Side-chain changes in a nanobody modelled against CutA

The starting design is a 117-residue nanobody (VHH) that sits against a largely helical surface of the divalent-cation tolerance protein CutA from Actinomycetes. All structures and binding outcomes described here are computed predictions, not measurements.

Target sequence: MNDNHVVVITTTDSEDAAGTLARAIVEARLAACVQISSPIRSVYRWDGEVHDDPEWQLWIKTAYDRVDELTEFVKARHTYDVPEVLALPVLGGNPDYLAWLTEETRR

Starting binder sequence: QWQLVESGGGLVQAGGSLRLSCTASGFAVRDAMTGWYRQTAGNEREWVAFIFRNGLIVYADSVKGRFTISRDNAKNTVYLQMNSLKPEDTAVYYCAAVIGYQETASWGQGTPVTVSS

Predicted structure:
Amino acid sequence: MNDNHVVVITTTDSEDAAGTLARAIVEARLAACVQISSPIRSVYRWDGEVHDDPEWQLWIKTAYDRVDELTEFVKARHTYDVPEVLALPVLGGNPDYLAWLTEETRR
Amino acid sequence: QWQLVESGGGLVQAGGSLRLSCTASGFAVRDAMTGWYRQTAGNEREWVAFIFRNGLIVYADSVKGRFTISRDNAKNTVYLQMNSLKPEDTAVYYCAAVIGYQETASWGQGTPVTVSS
């Protein structure tokens, strides 16, 4: 099976940072679409402490073969030392939408 | 210990050209995403152009068609050829590299570019 599409999830600590990152990703053609969530509540351990902070998720729709470049691009722009960047496979969907995801990452 | 050293900035008239260089030490540019950001006074850094490990090149819309990024692996150097410069291109230009998942981005010290009208 040729699994060519993913949703990549990352987070930021502000809505403005999410917007800036999402625009940059689409402008660079590393994804066709980035959806920004309403704030979520993130509970995590960092520097020996448990934190409970608002964060904004980015849901990045792209081709599988762009994941490495997208990860590098996010790392260069992210304020976290170890940013969350996770790729989830798209197991199927509307073929016109999936074709559009591919097309927008080729130019 | 990784280093990036930018050069080539300066003062130029609108419509002119400059070529920026970024020489890396401590890592090979072929093994990293390498490229350029710029920062104008009072604003956040904005991306300009990058070349990825596999040779993919991306440009910000504001520079597409005017700037060209290239990589010389033998000299361990990344170049930014900036043509048809506009006053809006005035900024401090930073070289940046991302080396693998485990490394944060590395930055140079910046090279100022001023485009006079």

Numbering is sequential along each chain and follows no antibody scheme. In the binder's CDR2, Phe52 rests on target Leu30, Glu69 and Glu72, Arg53 forms a salt bridge with Glu72, and Asn54 hydrogen-bonds to Glu69. CDR1 residue Met33 lies against target Glu72 and Phe73. From the framework, Trp47 covers target Ala24, Glu27, Ala28 and Phe73, while Tyr37 meets target Ala76 and Arg77. CDR3 reaches target Lys75 through Val98 and through backbone hydrogen bonds at Gly100 and Tyr101.

In round 1, incorporating p.Phe52Tyr is predicted to reduce affinity. Binder Phe52 contacts target Leu30, Glu69 and Glu72, whereas the tyrosine variant cannot be placed reliably. The added hydroxyl may be hard to accommodate where the ring meets leucine and the carbon stems of the glutamates. The starting design remains the current lead.

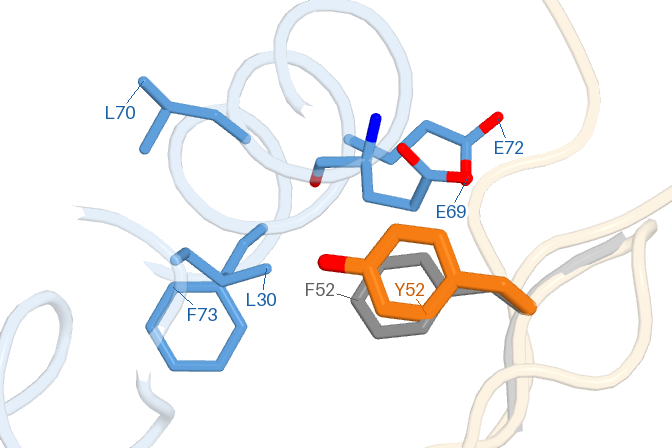
The p.Phe52Tyr variant is overlaid on the earlier pose, with the old side chain gray, the new one orange, and target Leu30, Glu69, Leu70, Glu72 and Phe73 blue. Dashes in these pictures mark polar contacts in a single prediction; a bond that most other predictions lack is treated as absent in the text.

In round 2, p.Met33Ala is predicted to give a poorer binder than the current lead. The methionine lies on target Glu72 and Phe73, and without it no dependable binding arrangement emerges. Shortening the side chain plausibly removes packing that this version of the binder relies on, and the change is set aside.

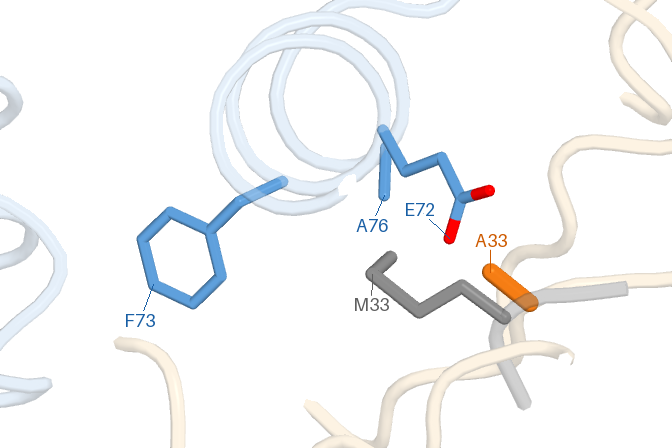
The p.Met33Ala change is shown with target Glu72, Phe73 and Ala76.

Under p.Phe52His in round 3, modelled affinity moves downward. The variant has no reliable pose to compare with the phenylalanine's packing on target Leu30, Glu69 and Glu72. Histidine keeps a flat ring but is smaller and more polar, which suggests that aromatic character alone is insufficient. Phe52 stays.

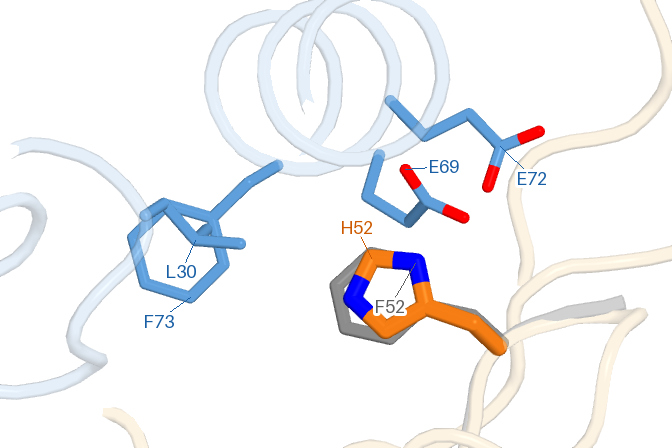
The p.Phe52His variant is overlaid on the earlier pose beside target Leu30, Glu69, Glu72 and Phe73.

In round 4, incorporating p.Ala105Trp is expected to reduce affinity. This CDR3 alanine only grazes target Lys75 and Ala76, and the placement of the tryptophan variant is uncertain. A light contact need not mean spare room, and the indole may be too bulky here. The alanine is retained.

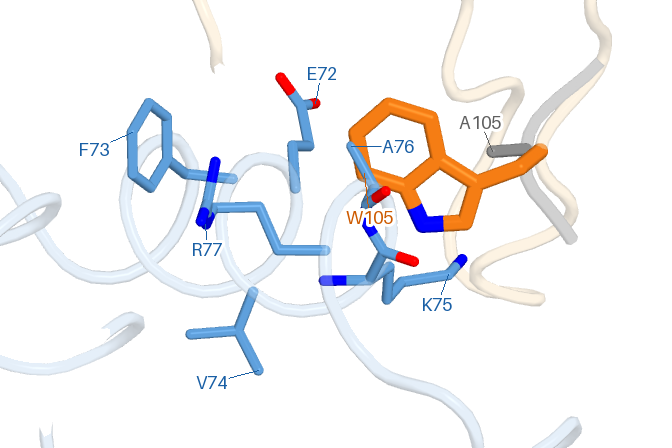
The p.Ala105Trp variant is overlaid on the earlier pose beside target residues Glu72 to Arg77.

In round 5, p.Asn54Ser is predicted to give a better binder than the current lead. Serine keeps the hydrogen bond that asparagine makes to target Glu69. Elsewhere, binder Arg53 gains packing against target Glu72, while binder Val98 loses its contact with target Lys75. The shorter hydrogen-bond donor may let CDR2 settle closer to the acidic helix. This variant becomes the current lead.

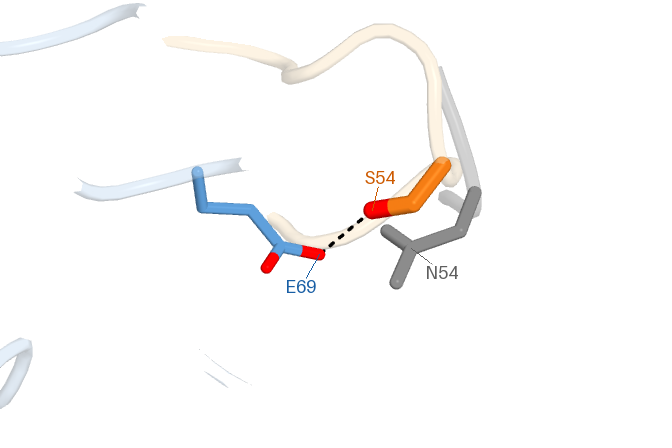
The p.Asn54Ser change is shown with target Glu69.

Under p.Phe52Asn in round 6, computed affinity moves sharply downward. In the current lead the ring spans target Leu30, Glu69, Glu72 and also Phe73, but the variant finds no convincing fit. A small polar amide probably cannot replace that broad nonpolar surface, and the change is dropped.

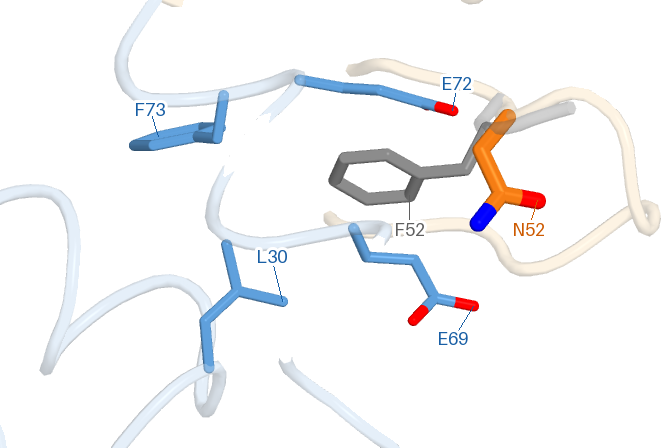
The p.Phe52Asn variant is overlaid on the earlier pose beside target Leu30, Glu69, Glu72 and Phe73.

In round 7, incorporating p.Gln102Arg is predicted to leave affinity about the same. The CDR3 glutamine only brushes target Lys75, and arginine finds no consistent partner, although binder Val98 regains its packing on that lysine. The position appears to contribute little direct contact. The current lead is kept.

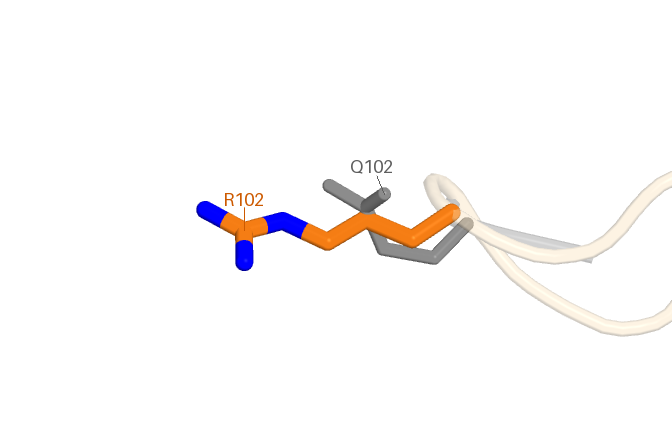
The p.Gln102Arg change is shown, with no target residue near enough to draw.

In round 8, p.Gln102Lys is predicted to give a far poorer binder than the current lead. The glutamine's marginal contact with target Lys75 gives way to a complex that cannot be modelled with confidence. Positive charge alone is an unlikely cause, since arginine is tolerated, and the contacts do not explain the difference. Gln102 stays.

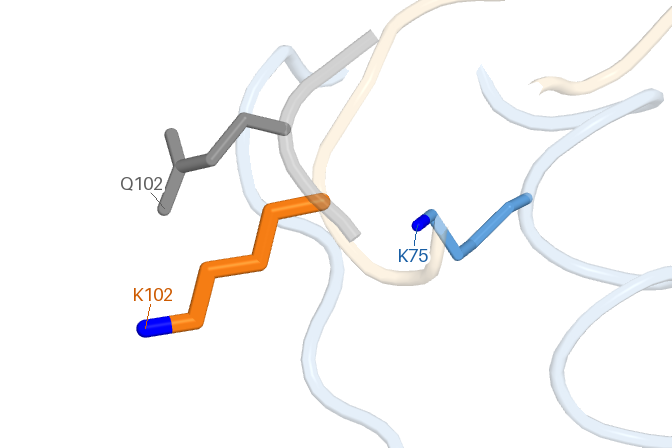
The p.Gln102Lys variant is overlaid on the earlier pose beside target Lys75.

Under p.Ile99Gly in round 9, modelled affinity moves upward. The CDR3 isoleucine has no stable contact with the target, and glycine only skims target Lys75. Binder Val98 recovers its packing on that lysine, while binder Tyr101 loses its backbone hydrogen bond to it. The benefit may be indirect, with removal of a branched side chain letting the loop adopt a more suitable shape. The change is carried forward alongside p.Asn54Ser.

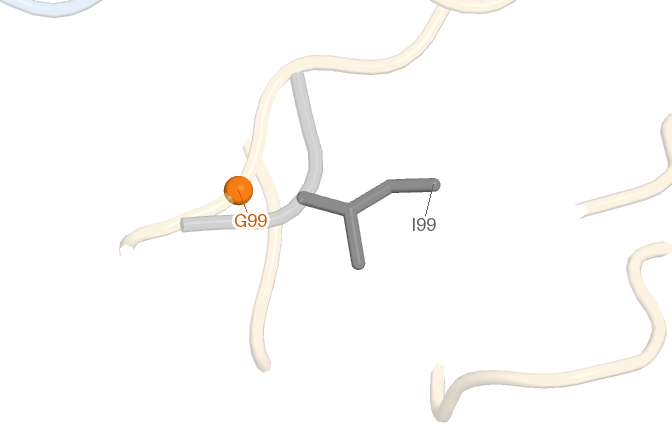
The p.Ile99Gly change is shown, with no target residue near enough to draw.

In round 10, incorporating p.Gly100Glu is expected to reduce affinity greatly. Glycine and glutamate alike make only glancing contact with target Lys75, and no salt bridge appears despite the opposite charges. The contacts leave the loss unexplained, though the loop may need a backbone shape that favors glycine. The change is not kept.

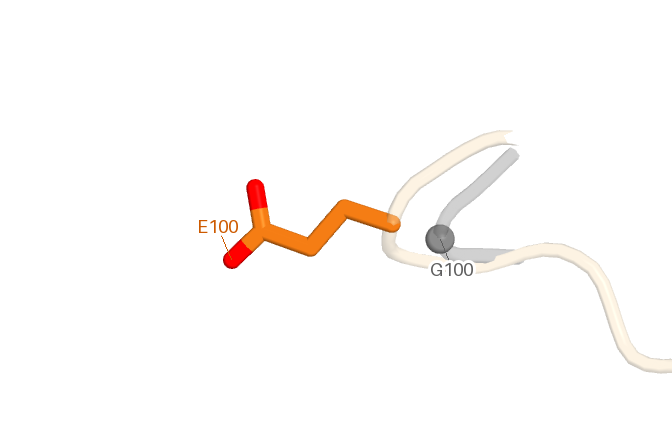
The p.Gly100Glu change is shown, with no target residue near enough to draw.

In round 11, p.Glu103Arg is predicted to give a much poorer binder than the current lead. The CDR3 glutamate lightly touches target Asp81, so reversing its charge might seem attractive, yet the arginine variant has no trustworthy pose. So faint a contact does not account for the result, and an effect on the loop itself is possible. Glu103 is retained.

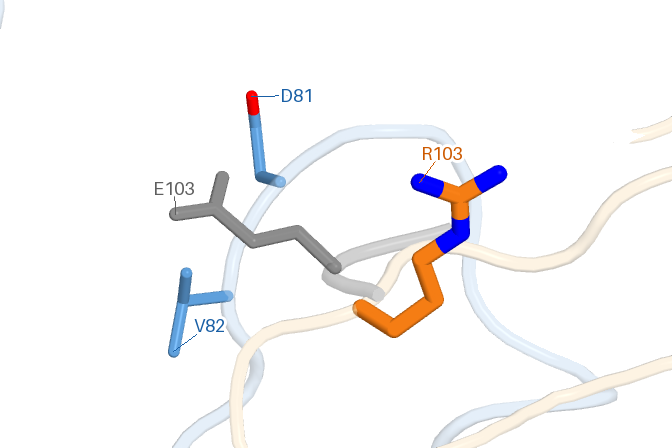
The p.Glu103Arg change is shown with target Asp81 and Val82.

Under p.Met33Ala in round 12, computed affinity moves upward. Alanine keeps the methionine's contact with target Glu72 and gives up Phe73, while binder Phe50 gains packing on target Ala76. The smaller side chain may allow its neighbors to approach the helix more closely. The same change is unfavorable in round 2, so its value appears to depend on the p.Asn54Ser/Ile99Gly background, although the roles of those two changes cannot be separated. The current lead now includes Ala33.

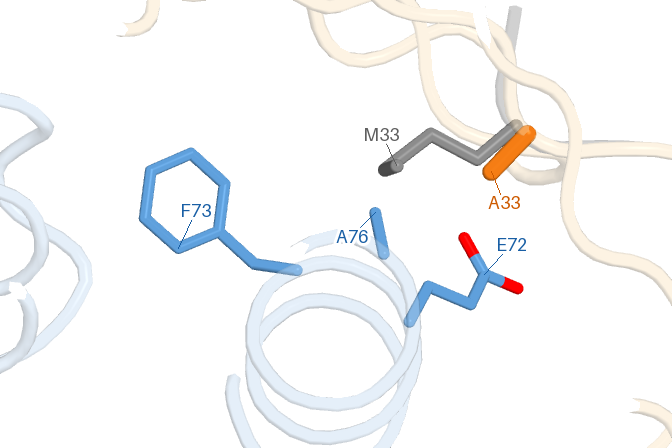
The p.Met33Ala change is shown with target Glu72, Phe73 and Ala76.

In round 13, incorporating p.Phe52Trp is predicted to reduce affinity substantially. Phenylalanine sits against target Leu30, Glu69, Glu72 and Phe73, whereas the tryptophan variant cannot be positioned with any certainty. Together with the smaller replacements, this suggests a site that selects for shape as well as nonpolar surface. The current lead stands.

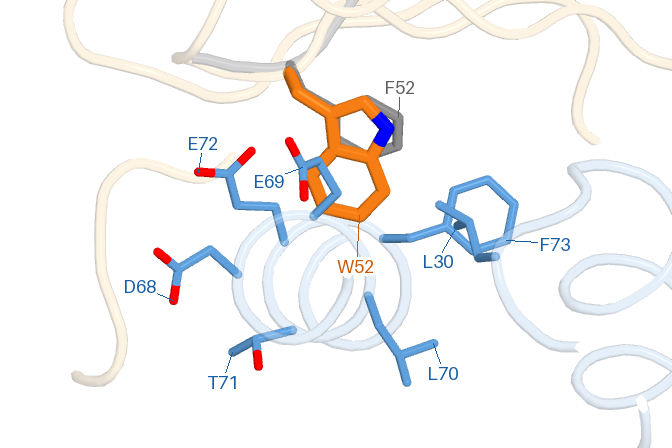
The p.Phe52Trp variant is overlaid on the earlier pose beside target Leu30 and Asp68 to Phe73.

In round 14, p.Leu56Trp is predicted to leave binding about level with the current lead. The CDR2 leucine rests on target Arg66 and Glu69, and tryptophan keeps these while extending to target Arg29, Leu30 and Arg107. The position has room for bulk, but contact with flexible, probably exposed arginines may be worth little. Leu56 is kept.

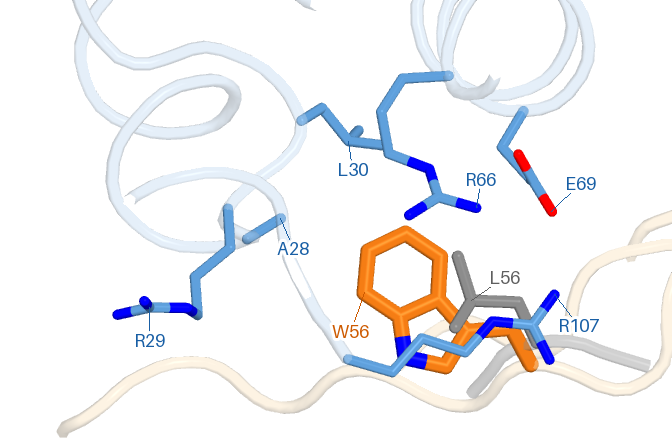
The p.Leu56Trp change is shown with target Ala28, Arg29, Leu30, Arg66, Glu69 and Arg107.

Under p.Phe52Tyr in round 15, modelled affinity moves steeply downward. The phenylalanine's contacts with target Leu30, Glu69, Glu72 and Phe73 give way to an unresolved pose. Unlike p.Met33Ala, this change is unfavorable in both backgrounds, consistent with a local mismatch of the hydroxyl. It is again set aside.

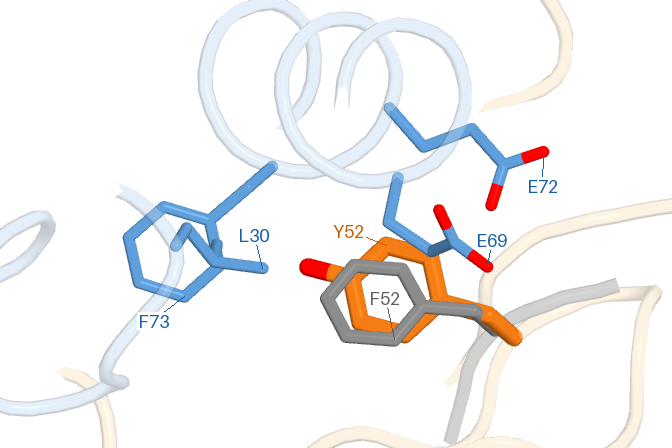
The p.Phe52Tyr variant is overlaid on the earlier pose beside target Leu30, Glu69, Glu72 and Phe73.

In round 16, incorporating p.Val98Gln is expected to reduce affinity greatly. The binder's valine now lies against target Glu72 and Lys75, and the glutamine variant has no well-defined placement. Charged residues offer nonpolar surface along their stems, which a compact valine probably covers better than a longer polar side chain. Val98 stays.

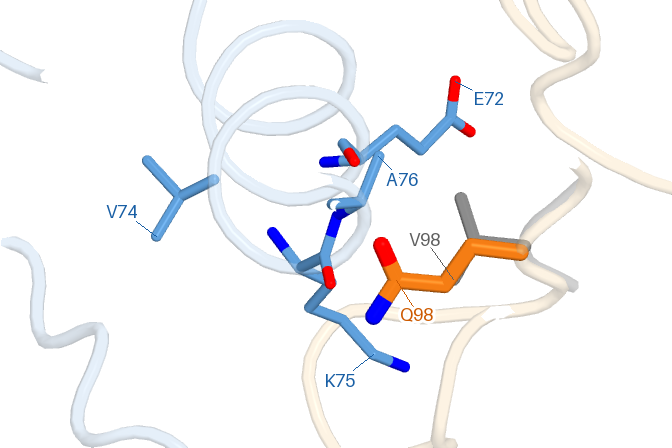
The p.Val98Gln variant is overlaid on the earlier pose beside target Glu72, Val74, Lys75 and Ala76.

In round 17, p.Tyr101Ala is predicted to leave binding essentially unchanged. In the current lead, binder Tyr101 once more has its backbone hydrogen bond to target Lys75, whereas alanine makes no persistent contact. Neither the ring nor that bond seems essential, in keeping with the loss of the bond in round 9. The change is not carried forward.

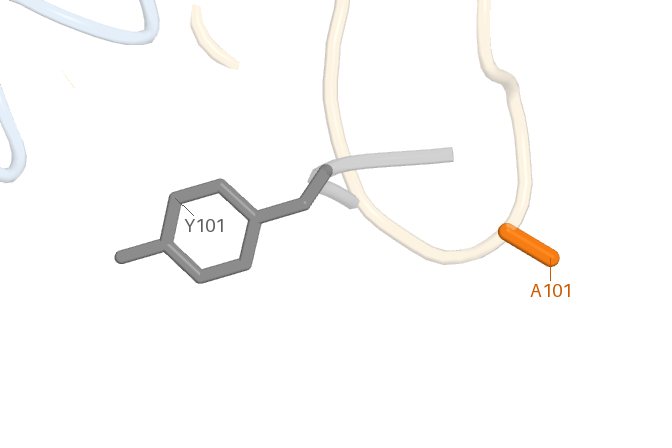
The p.Tyr101Ala change is shown with the earlier binder overlaid on the new pose and no target residue near enough to draw.

Under p.Phe52Lys in round 18, computed affinity moves far downward. The ring that covers target Leu30, Glu69, Glu72 and Phe73 is removed, and no reliable complex results. Any attraction between lysine and the glutamates apparently fails to make up for the lost packing. Phe52 is retained.

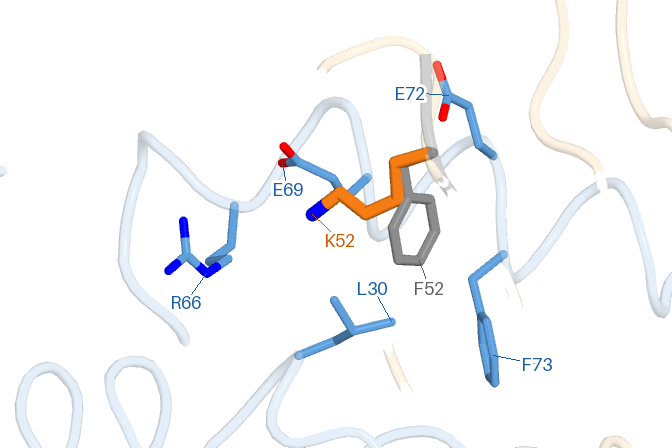
The p.Phe52Lys variant is overlaid on the earlier pose beside target Leu30, Arg66, Glu69, Glu72 and Phe73.

The best design of the series is p.Met33Ala/Asn54Ser/Ile99Gly, from round 12, which is predicted to bind far better than the starting design and has a confidently modelled interface.

Final binder sequence: QWQLVESGGGLVQAGGSLRLSCTASGFAVRDAATGWYRQTAGNEREWVAFIFRSGLIVYADSVKGRFTISRDNAKNTVYLQMNSLKPEDTAVYYCAAVGGYQETASWGQGTPVTVSS

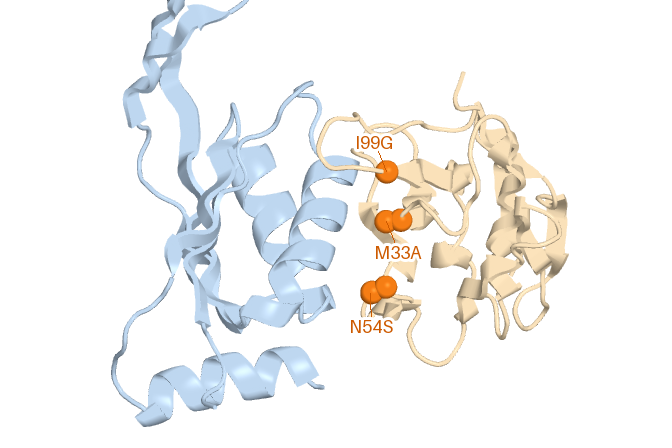
The whole final complex is shown with the target pale blue, the binder pale orange and the p.Met33Ala/Asn54Ser/Ile99Gly changes as orange spheres.

Against this target, the predictions favor a binder that packs closely along the helical stretch from target Glu69 to Arg77. Binder position 52 calls for phenylalanine, which outranks tyrosine, histidine, asparagine, tryptophan and lysine. Beside it, binder Arg53 pairs with target Glu72, and a short hydrogen-bond donor at binder position 54 suits target Glu69. Compact, nonpolar Val98 in CDR3 covers target Glu72 and Lys75. Framework Trp47 and Tyr37 and CDR2 Phe50 extend the interface, although they, like Arg53, are not varied here.

Small residues are favored at binder positions 99 and 100, and at position 33 once Ser54 and Gly99 are present. Extra bulk at position 56 brings no predicted gain, and the ring at position 101 appears dispensable. The predictions argue against replacing Phe52, and against glutamine at binder position 98, glutamate at 100, lysine at 102, arginine at 103 and tryptophan at 105, even where a nearby target charge looks complementary.